# Side-chain changes in a nanobody against a phage head-tail adapter protein

This site on a Macrococcus phage head-tail adapter protein consists mostly of strands, with acidic, basic and nonpolar side chains lying close together. A binder has to pack against such a surface while compensating the polar groups that it strips of water.

Target sequence: MDKDRATFYKSVSAYDPKQSKTVTQLSEIATYPCMVTGLSNKRQLETFGNLTSADAVIRLINKDITGATHVLINSKKYRVAKISDYQTDQVVYIKEVQSW

Starting nanobody (VHH): EVQLLESGGGLVQPGGSLRLSCAASGFTIDEYAMSWVRQAPGKGPEWVSGIRSFLGDKYYARSVKGRFTISRDNSKNTLYLQMNSLRAEDTAVYYCARTNLIGINGPGSYEADYRGQGTLVTVSS

Predicted complex (target, then binder):
Amino acid sequence: MDKDRATFYKSVSAYDPKQSKTVTQLSEIATYPCMVTGLSNKRQLETFGNLTSADAVIRLINKDITGATHVLINSKKYRVAKISDYQTDQVVYIKEVQSW
Amino acid sequence: EVQLLESGGGLVQPGGSLRLSCAASGFTIDEYAMSWVRQAPGKGPEWVSGIRSFLGDKYYARSVKGRFTISRDNSKNTLYLQMNSLRAEDTAVYYCARTNLIGINGPGSYEADYRGQGTLVTVSS
Repeated sequence: MDKDRATFYKSVSAYDPKQSKTVTQLSEIATYPCMVTGLSNKRQLETFGNLTSADAVIRLINKDITGATHVLINSKKYRVAKISDYQTDQVVYIKEVQSW
Repeated sequence: EVQLLESGGGLVQPGGSLRLSCAASGFTIDEYAMSWVRQAPGKGPEWVSGIRSFLGDKYYARSVKGRFTISRDNSKNTLYLQMNSLRAEDTAVYYCARTNLIGINGPGSYEADYRGQGTLVTVSS
């Protein structure tokens, strides 16, 4: 089920002349086809010790998401909760947020 | 192995047109933001245009907006730059780059992890 697309971002610090200070901005890493699945209560508790740290999981095959902190899927915004990086696969735990 | 190969440069008169191509291999071109960057003799690199991953929002430096058009053909894994109304100041080596685009209002800066060897565009009377 690779019908979805996930856009991954990393946080970067950049000087903003309008605000005369350093701010955090998002740098686009890539957009990959992905498989999005839900998380069971058991898996959430085993991984995070709670039911609130993540809403879903993205599975990727052989993709580079080094440094990813934010994900956009179908116009919905997520923060990366955890990345489990295996030899050929990445499992990314994500939590939906209203804004970045 | 990621490779980017630019082509289509040449000598053209002011007011003329050229189309640059960049054949990509080792990655799928619509998965990454891509940019054209140019370097005139004796000057530092100047970002010219960029296209974001997947949805393909397009961005242009003020100096080329309205004259240049970035595009890609995913079936050929190729990036293009259509350059119209060329001027002497457009003379440069043009590079295709795979980039991280930075900035909320479109790219004011970029980081590139791969760049081609470039293709020379000379605009001269």

Every structure and binding outcome described here was computed rather than measured. Residues are numbered sequentially along each chain, without an antibody numbering scheme. Each step changed the binder's best design so far, called the baseline.

1. Tyr32Glu/Arg52Ser replaced a CDR1 tyrosine that lay against target Ala30 and Tyr32, hydrogen-bonding to the latter, and a CDR2 arginine salt-bridged to target Glu28. Predicted binding deteriorated sharply versus the baseline. No reliable binding pose emerged. Losing both the ring and the positive charge, while adding an acid near target Glu28, was a plausible cause.

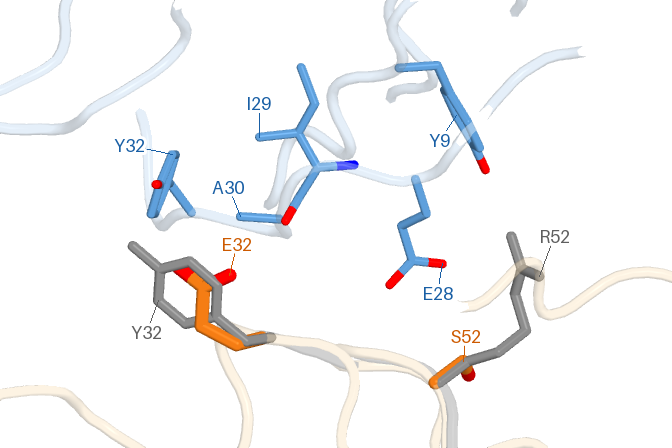
Tyr32Glu/Arg52Ser overlaid on the earlier pose, with old side chains gray, new ones orange, and target residues, including Glu28, Ala30 and Tyr32, blue. Here and below, any dashes link polar atoms that lie close in one sampled model; only those that persist from model to model count as bonds in the text.

2. Ala33Pro/Gly103Ile changed a CDR1 alanine that grazed target Glu28 and a CDR3 glycine that grazed target Gln25 and Leu26. The predicted affinity exceeded that of the baseline, and both changes were carried forward. Binder Pro33 now packed against target Glu28, while Ile103 only brushed target Gln25. Closer packing or stiffer loops may have helped, but neither change was tested alone.

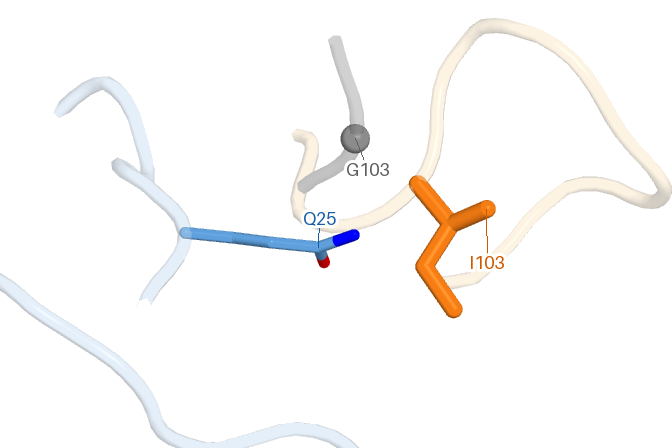
Gly103Ile beside target Gln25.

3. Pro33His/Leu101Ser/Ile102Phe replaced the proline resting on target Glu28 and two CDR3 residues. Binder Leu101 had lightly touched target Ser27 and Glu28, and Ile102 had skimmed target Val12, Gln25, Leu26 and Ser27. These changes were expected to lower affinity greatly. The binder could not be placed with confidence, perhaps because histidine fitted poorly where the compact proline had been.

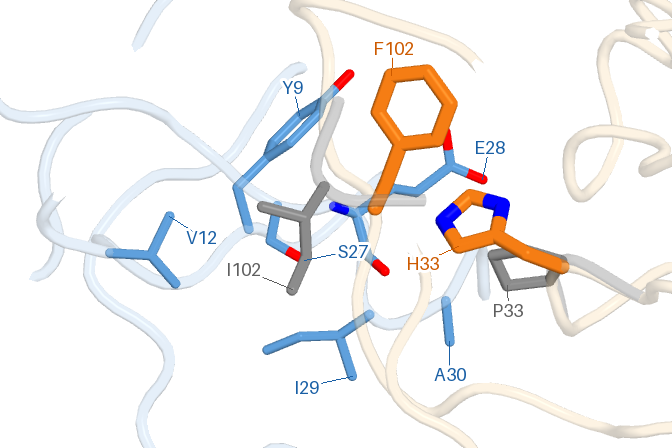
Pro33His/Ile102Phe overlaid on the earlier pose, near target Val12, Ser27 and Glu28.

4. Ser53Arg/Phe54Trp/Asn100Tyr enlarged three side chains. In CDR2, Ser53 had hydrogen-bonded to target Glu28 and Thr31, and Phe54 had rested on target Arg5 and Thr31. In CDR3, Asn100 had grazed target Lys10, Ser27 and Glu28. With these changes applied, binding was predicted to weaken severely. No dependable pose was found, and arginine may have been too long for the serine's close polar contacts.

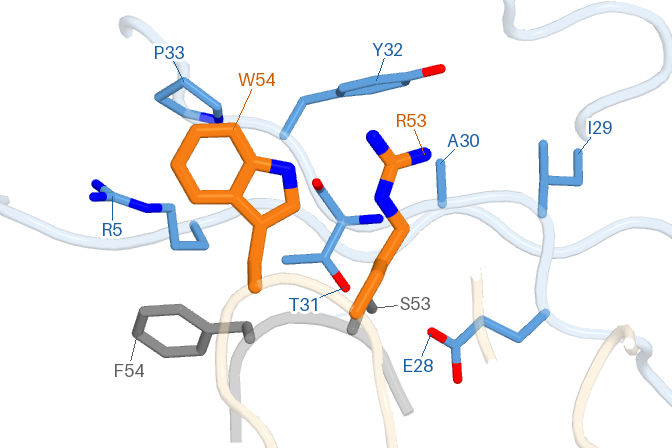
Ser53Arg/Phe54Trp with target Arg5, Glu28 and Thr31.

5. Phe54Glu/Ile102Leu replaced the ring lying on target Arg5 and Thr31 and the isoleucine skimming target Val12 and Gln25 through Ser27. Computed binding fell far below the baseline. Yet binder Glu54 kept the packing and formed a salt bridge with target Arg5, Leu102 settled against target Gln25 and Ser27, and Ile103 gained a backbone hydrogen bond with target Leu26. Binder Glu31 lost its packing on target Tyr32. These contacts did not explain so large a drop.

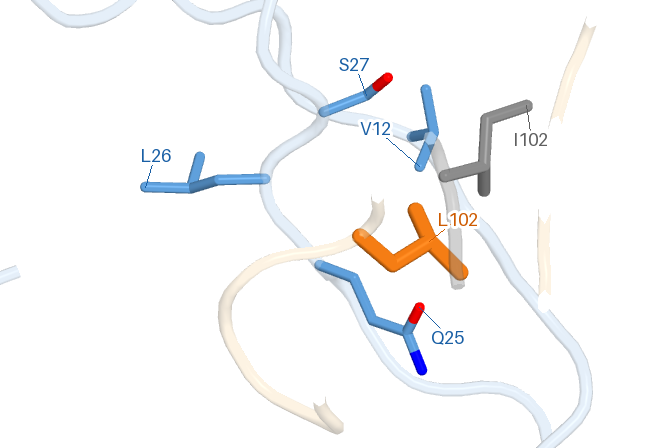
Ile102Leu with target Val12, Gln25, Leu26 and Ser27.

6. Arg52Lys/Ser53Thr/Leu101Ile made conservative swaps around target Glu28. In the baseline, binder Arg52 packed and paired with that glutamate and hydrogen-bonded to target Tyr9, Ser53 bonded to target Glu28 and Thr31, and Leu101 made only glancing contact. The modelled affinity trailed that of the baseline. Binder Thr53 kept the hydrogen bonds and added packing, and Ile101 reached target Lys10 and Val12, but Lys52 scarcely met target Glu28. Positive charge alone apparently could not replace arginine's broad guanidinium group.

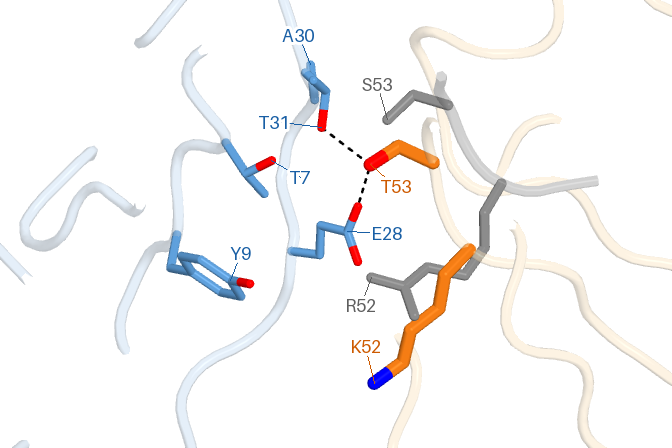
Arg52Lys/Ser53Thr with target Tyr9, Glu28 and Thr31.

7. Phe54Tyr/Ile102Leu added a hydroxyl to the ring on target Arg5 and Thr31 and reshaped the side chain skimming target Val12 and Gln25 through Ser27. The pair was expected to leave affinity about the same and was not kept. Binder Tyr54 preserved the ring's contacts, Leu102 lay against target Ser27, and Asn105 gained packing on target Gln25. Either ring seemed acceptable at position 54.

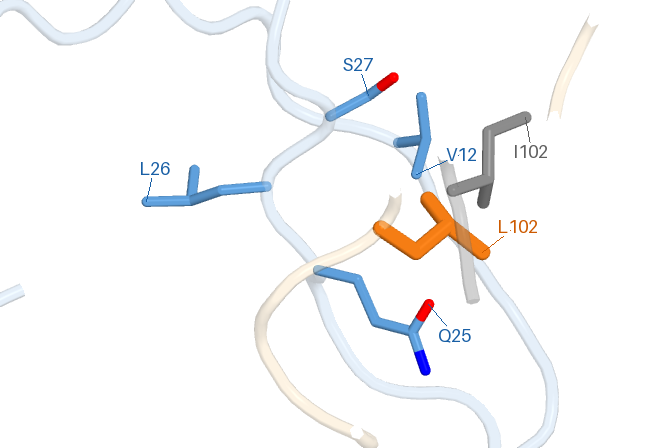
Ile102Leu near target Val12 and Gln25 through Ser27.

8. Arg52Asn/Ser53Thr/Asn100Ser changed both CDR2 partners of target Glu28 and the asparagine that grazed it. With these changes applied, binding was predicted to weaken greatly. No trustworthy pose resulted. Since threonine had preserved the hydrogen bonds in step 6, the short, neutral asparagine at binder position 52 was the likelier cause.

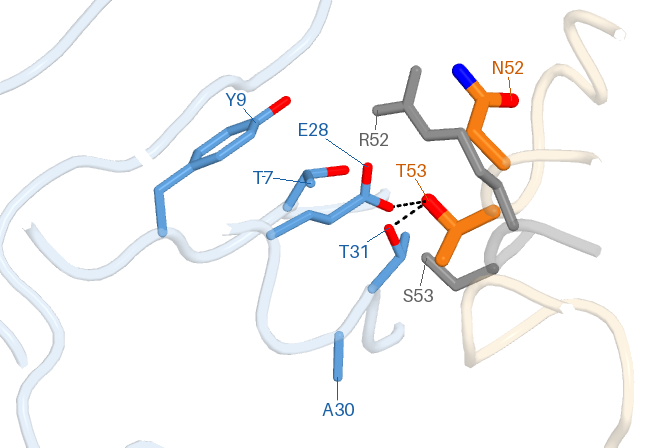
Arg52Asn/Ser53Thr with target Tyr9, Glu28 and Thr31.

9. Tyr32Trp/Arg52Ile/Ser53Lys altered the ring on target Ala30 and Tyr32, along with the arginine and serine holding target Glu28. Predicted binding deteriorated steeply versus the baseline, and the binder's placement was uncertain. Isoleucine cannot form a salt bridge, and a lysine one position along apparently did not make up for it.

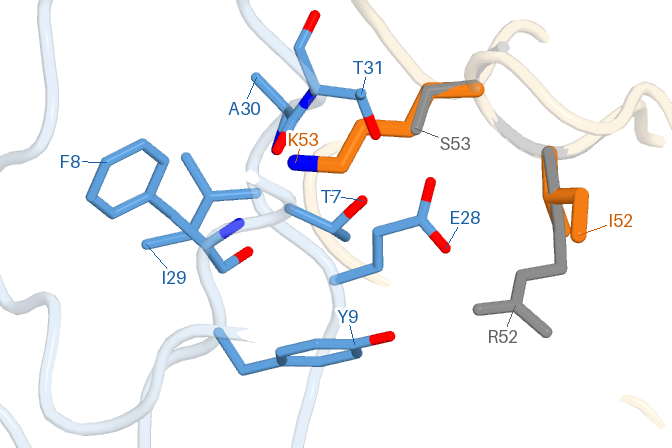
Arg52Ile/Ser53Lys overlaid on the earlier pose, near target Tyr9, Glu28 and Thr31.

10. Tyr32Met/Phe54Ser/Ile102His replaced the ring on target Ala30 and Tyr32, the ring on target Arg5 and Thr31, and the isoleucine loosely touching target Gln25 and its neighbours. The computed affinity trailed the baseline's by a wide margin, with no convincing pose. Removing two flat packing surfaces from around target Thr31 probably contributed.

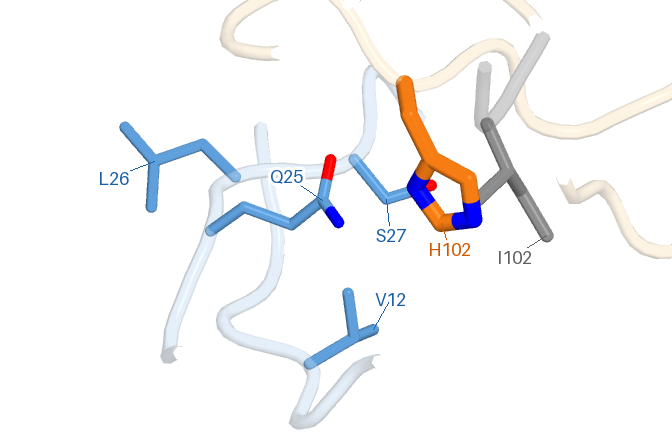
Ile102His with target Val12, Gln25, Leu26 and Ser27.

11. Glu31Phe/Pro33His/Phe54Gln changed a CDR1 glutamate that shared a backbone hydrogen bond with target Thr31, leaned on target Tyr32 and paired with target Lys63. It also removed the proline on target Glu28 and the ring on target Arg5 and Thr31. The set was expected to lower affinity severely. No reliable pose emerged, as in earlier steps that included His33 or a small polar residue at binder position 54, so Phe31 could not be judged separately.

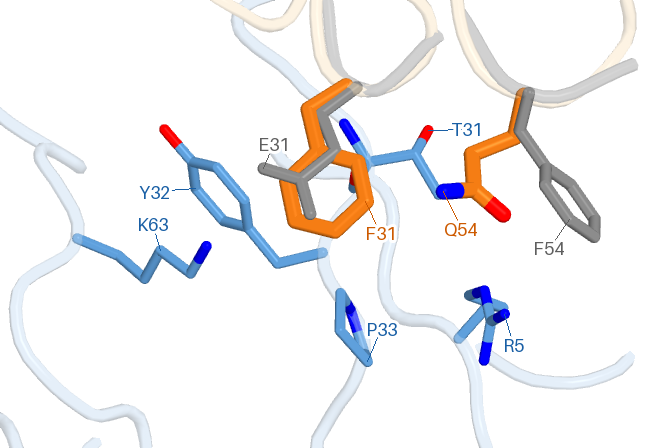
Glu31Phe/Phe54Gln overlaid on the earlier pose, near target Arg5, Tyr32 and Lys63.

12. Glu31Tyr/Phe54Tyr replaced the glutamate paired with target Lys63 and the phenylalanine on target Arg5 and Thr31. With both applied, binding was predicted to strengthen, and this design became the baseline. Binder Tyr31 gave up the salt bridge but kept the backbone bond and covered target Pro33 as well as Tyr32. Binder Tyr54 retained the old packing. Given the level result in step 7, the wider packing at position 31 was the likelier source of the gain, although it was not isolated.

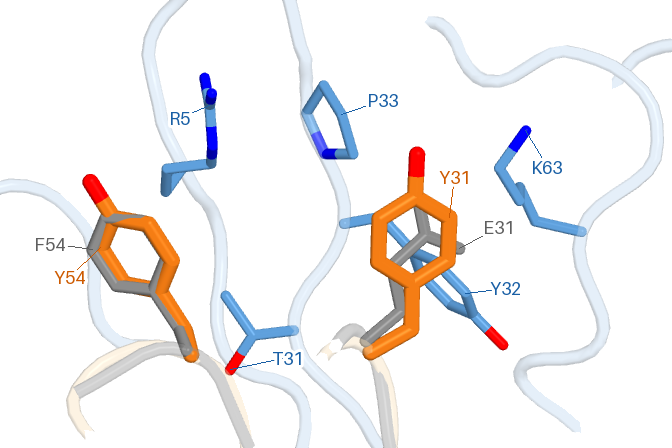
Glu31Tyr/Phe54Tyr with target Arg5, Thr31, Tyr32, Pro33 and Lys63.

13. Arg52His/Ile102Pro/Gly108Tyr changed the arginine engaging target Tyr9 and Glu28, an isoleucine now resting on target Gln25, and a CDR3 glycine with no consistent target contact. Modelled binding deteriorated versus the baseline. Binder His52 still packed against and hydrogen-bonded to target Glu28, Pro102 grazed target Gln25 through Ser27, and Tyr108 found no stable partner. Histidine is mostly uncharged at neutral pH, and the missing salt bridge was a likely cost.

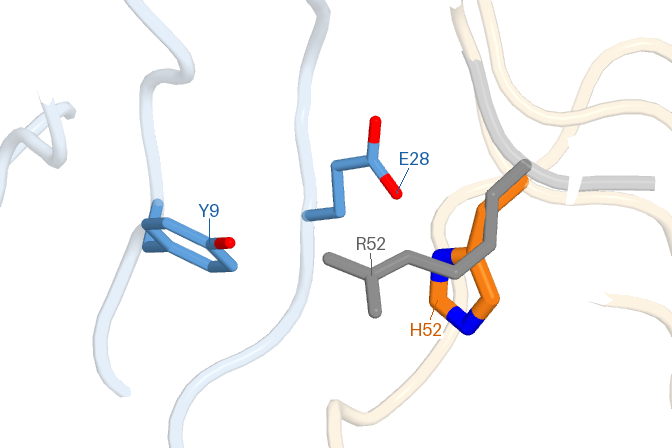
Arg52His with target Tyr9 and Glu28.

14. Arg52His/Gly108Tyr again replaced the arginine on target Tyr9 and Glu28 and the unengaged glycine, this time keeping binder Ile102. The predicted affinity trailed that of the baseline. Binder His52 made the same contacts as in step 13, while Tyr108 reached target Pro17. The loss therefore did not require Pro102, which pointed further toward the absent arginine.

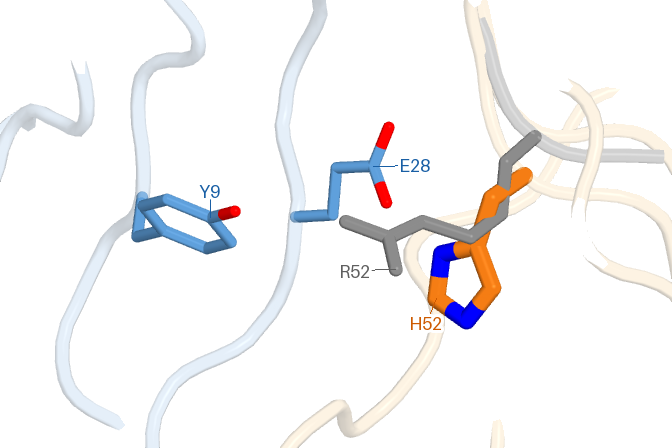
Arg52His beside target Tyr9 and Glu28.

15. Tyr32Trp/Tyr54Asp changed two binder tyrosines, one on target Ala30 and Tyr32 and the other on target Arg5 and Thr31. The pair was expected to lower affinity greatly, and no pose could be trusted. Tryptophan is bulkier and lacks tyrosine's hydroxyl, while aspartate, like glutamate in step 5, may have been a poor substitute for a ring despite the target's nearby arginine.

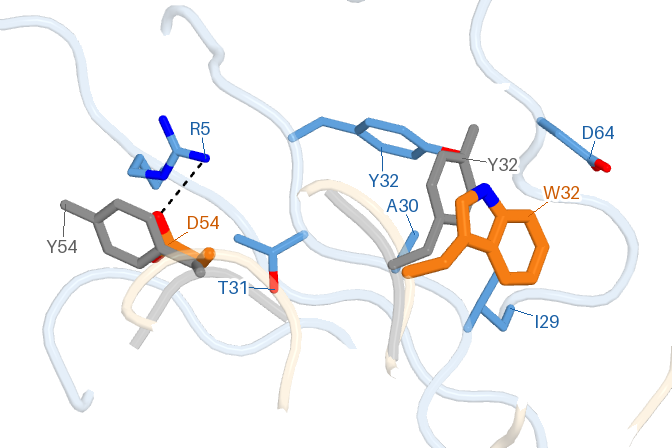
Tyr32Trp/Tyr54Asp with target Arg5, Ala30, Thr31 and Tyr32.

16. Ser53Lys/Asn100Tyr/Glu111Val replaced the serine bonded to target Glu28 and Thr31, the asparagine brushing target Lys10 and Ser27 through Ile29, and a CDR3 glutamate paired with target Lys10. With these changes applied, binding was predicted to weaken sharply. The pose was unresolved, and either crowding at binder position 53 or the lost salt bridge could have been responsible.

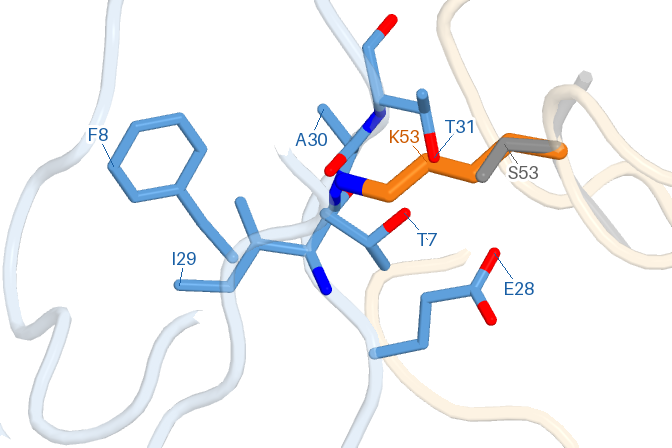
Ser53Lys overlaid on the earlier pose, near target Thr7, Glu28 and Thr31.

17. Asn100Tyr/Ile102Pro/Gly108Tyr changed the asparagine brushing target Lys10 and Ser27 through Ile29, the isoleucine on target Gln25, and the unengaged glycine. Predicted binding improved over the baseline, and all three were kept. Binder Tyr100 packed against target Lys10 and Ile29, and Ile103 gained contact with target Trp100. Binder Pro102 touched the target only lightly, and Tyr108 had no steady partner. Binder Arg52 kept its salt bridge but lost its packing on target Glu28 and its bond to target Tyr9. The new CDR3 packing plausibly helped, suggesting that the losses in steps 4 and 16 came from the changes accompanying Asn100Tyr.

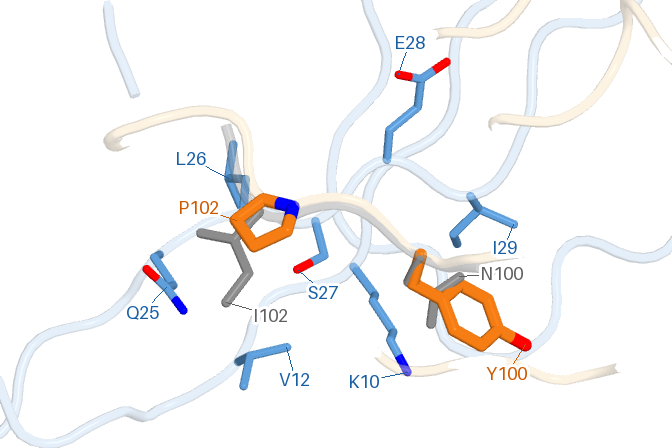
Asn100Tyr/Ile102Pro with target Lys10, Gln25, Ser27 and Ile29.

The design from step 17 was the best overall and was predicted to bind far better than the start. It carried Glu31Tyr/Ala33Pro/Phe54Tyr/Asn100Tyr/Ile102Pro/Gly103Ile/Gly108Tyr.

Final sequence: EVQLLESGGGLVQPGGSLRLSCAASGFTIDYYPMSWVRQAPGKGPEWVSGIRSYLGDKYYARSVKGRFTISRDNSKNTLYLQMNSLRAEDTAVYYCARTYLPIINGPYSYEADYRGQGTLVTVSS

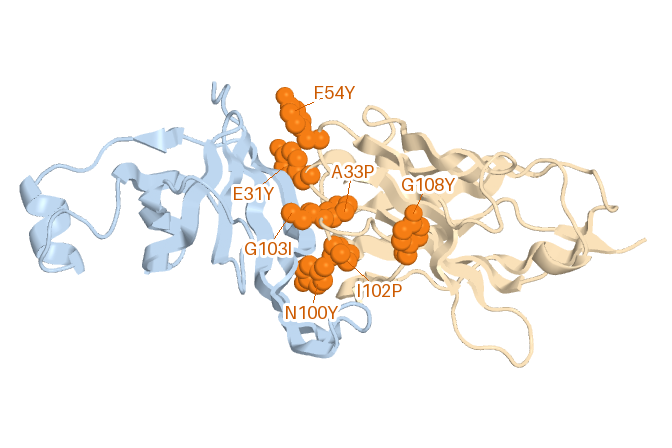
The final complex, with the target pale blue, the binder pale orange, and side chains that differ from the start as orange spheres.

The predictions favored a binder that held target Glu28 with an arginine at position 52, a small hydroxyl-bearing residue at 53 and a compact proline at 33. Backbone hydrogen bonds joined binder positions 31, 101 and 103 to target Thr31, Glu28 and Leu26, respectively, and binder Glu111 paired with target Lys10.

Around that polar centre they favored aromatic and nonpolar packing: tyrosines at binder positions 31 and 32 over target Ala30, Tyr32 and Pro33, phenylalanine or tyrosine at 54 against target Arg5 and Thr31, tyrosine at 100 against target Lys10 and Ile29, and isoleucine at 103 against target Tyr9, Leu26 and Trp100. The value of binder Pro102 and Tyr108 remained unclear.

Because changes always came in groups, these preferences are inferences. The predictions consistently disfavored designs that replaced binder Arg52 or Tyr32, put histidine at 33, placed a long basic side chain at 53, or removed the ring at 54, even in exchange for a salt bridge.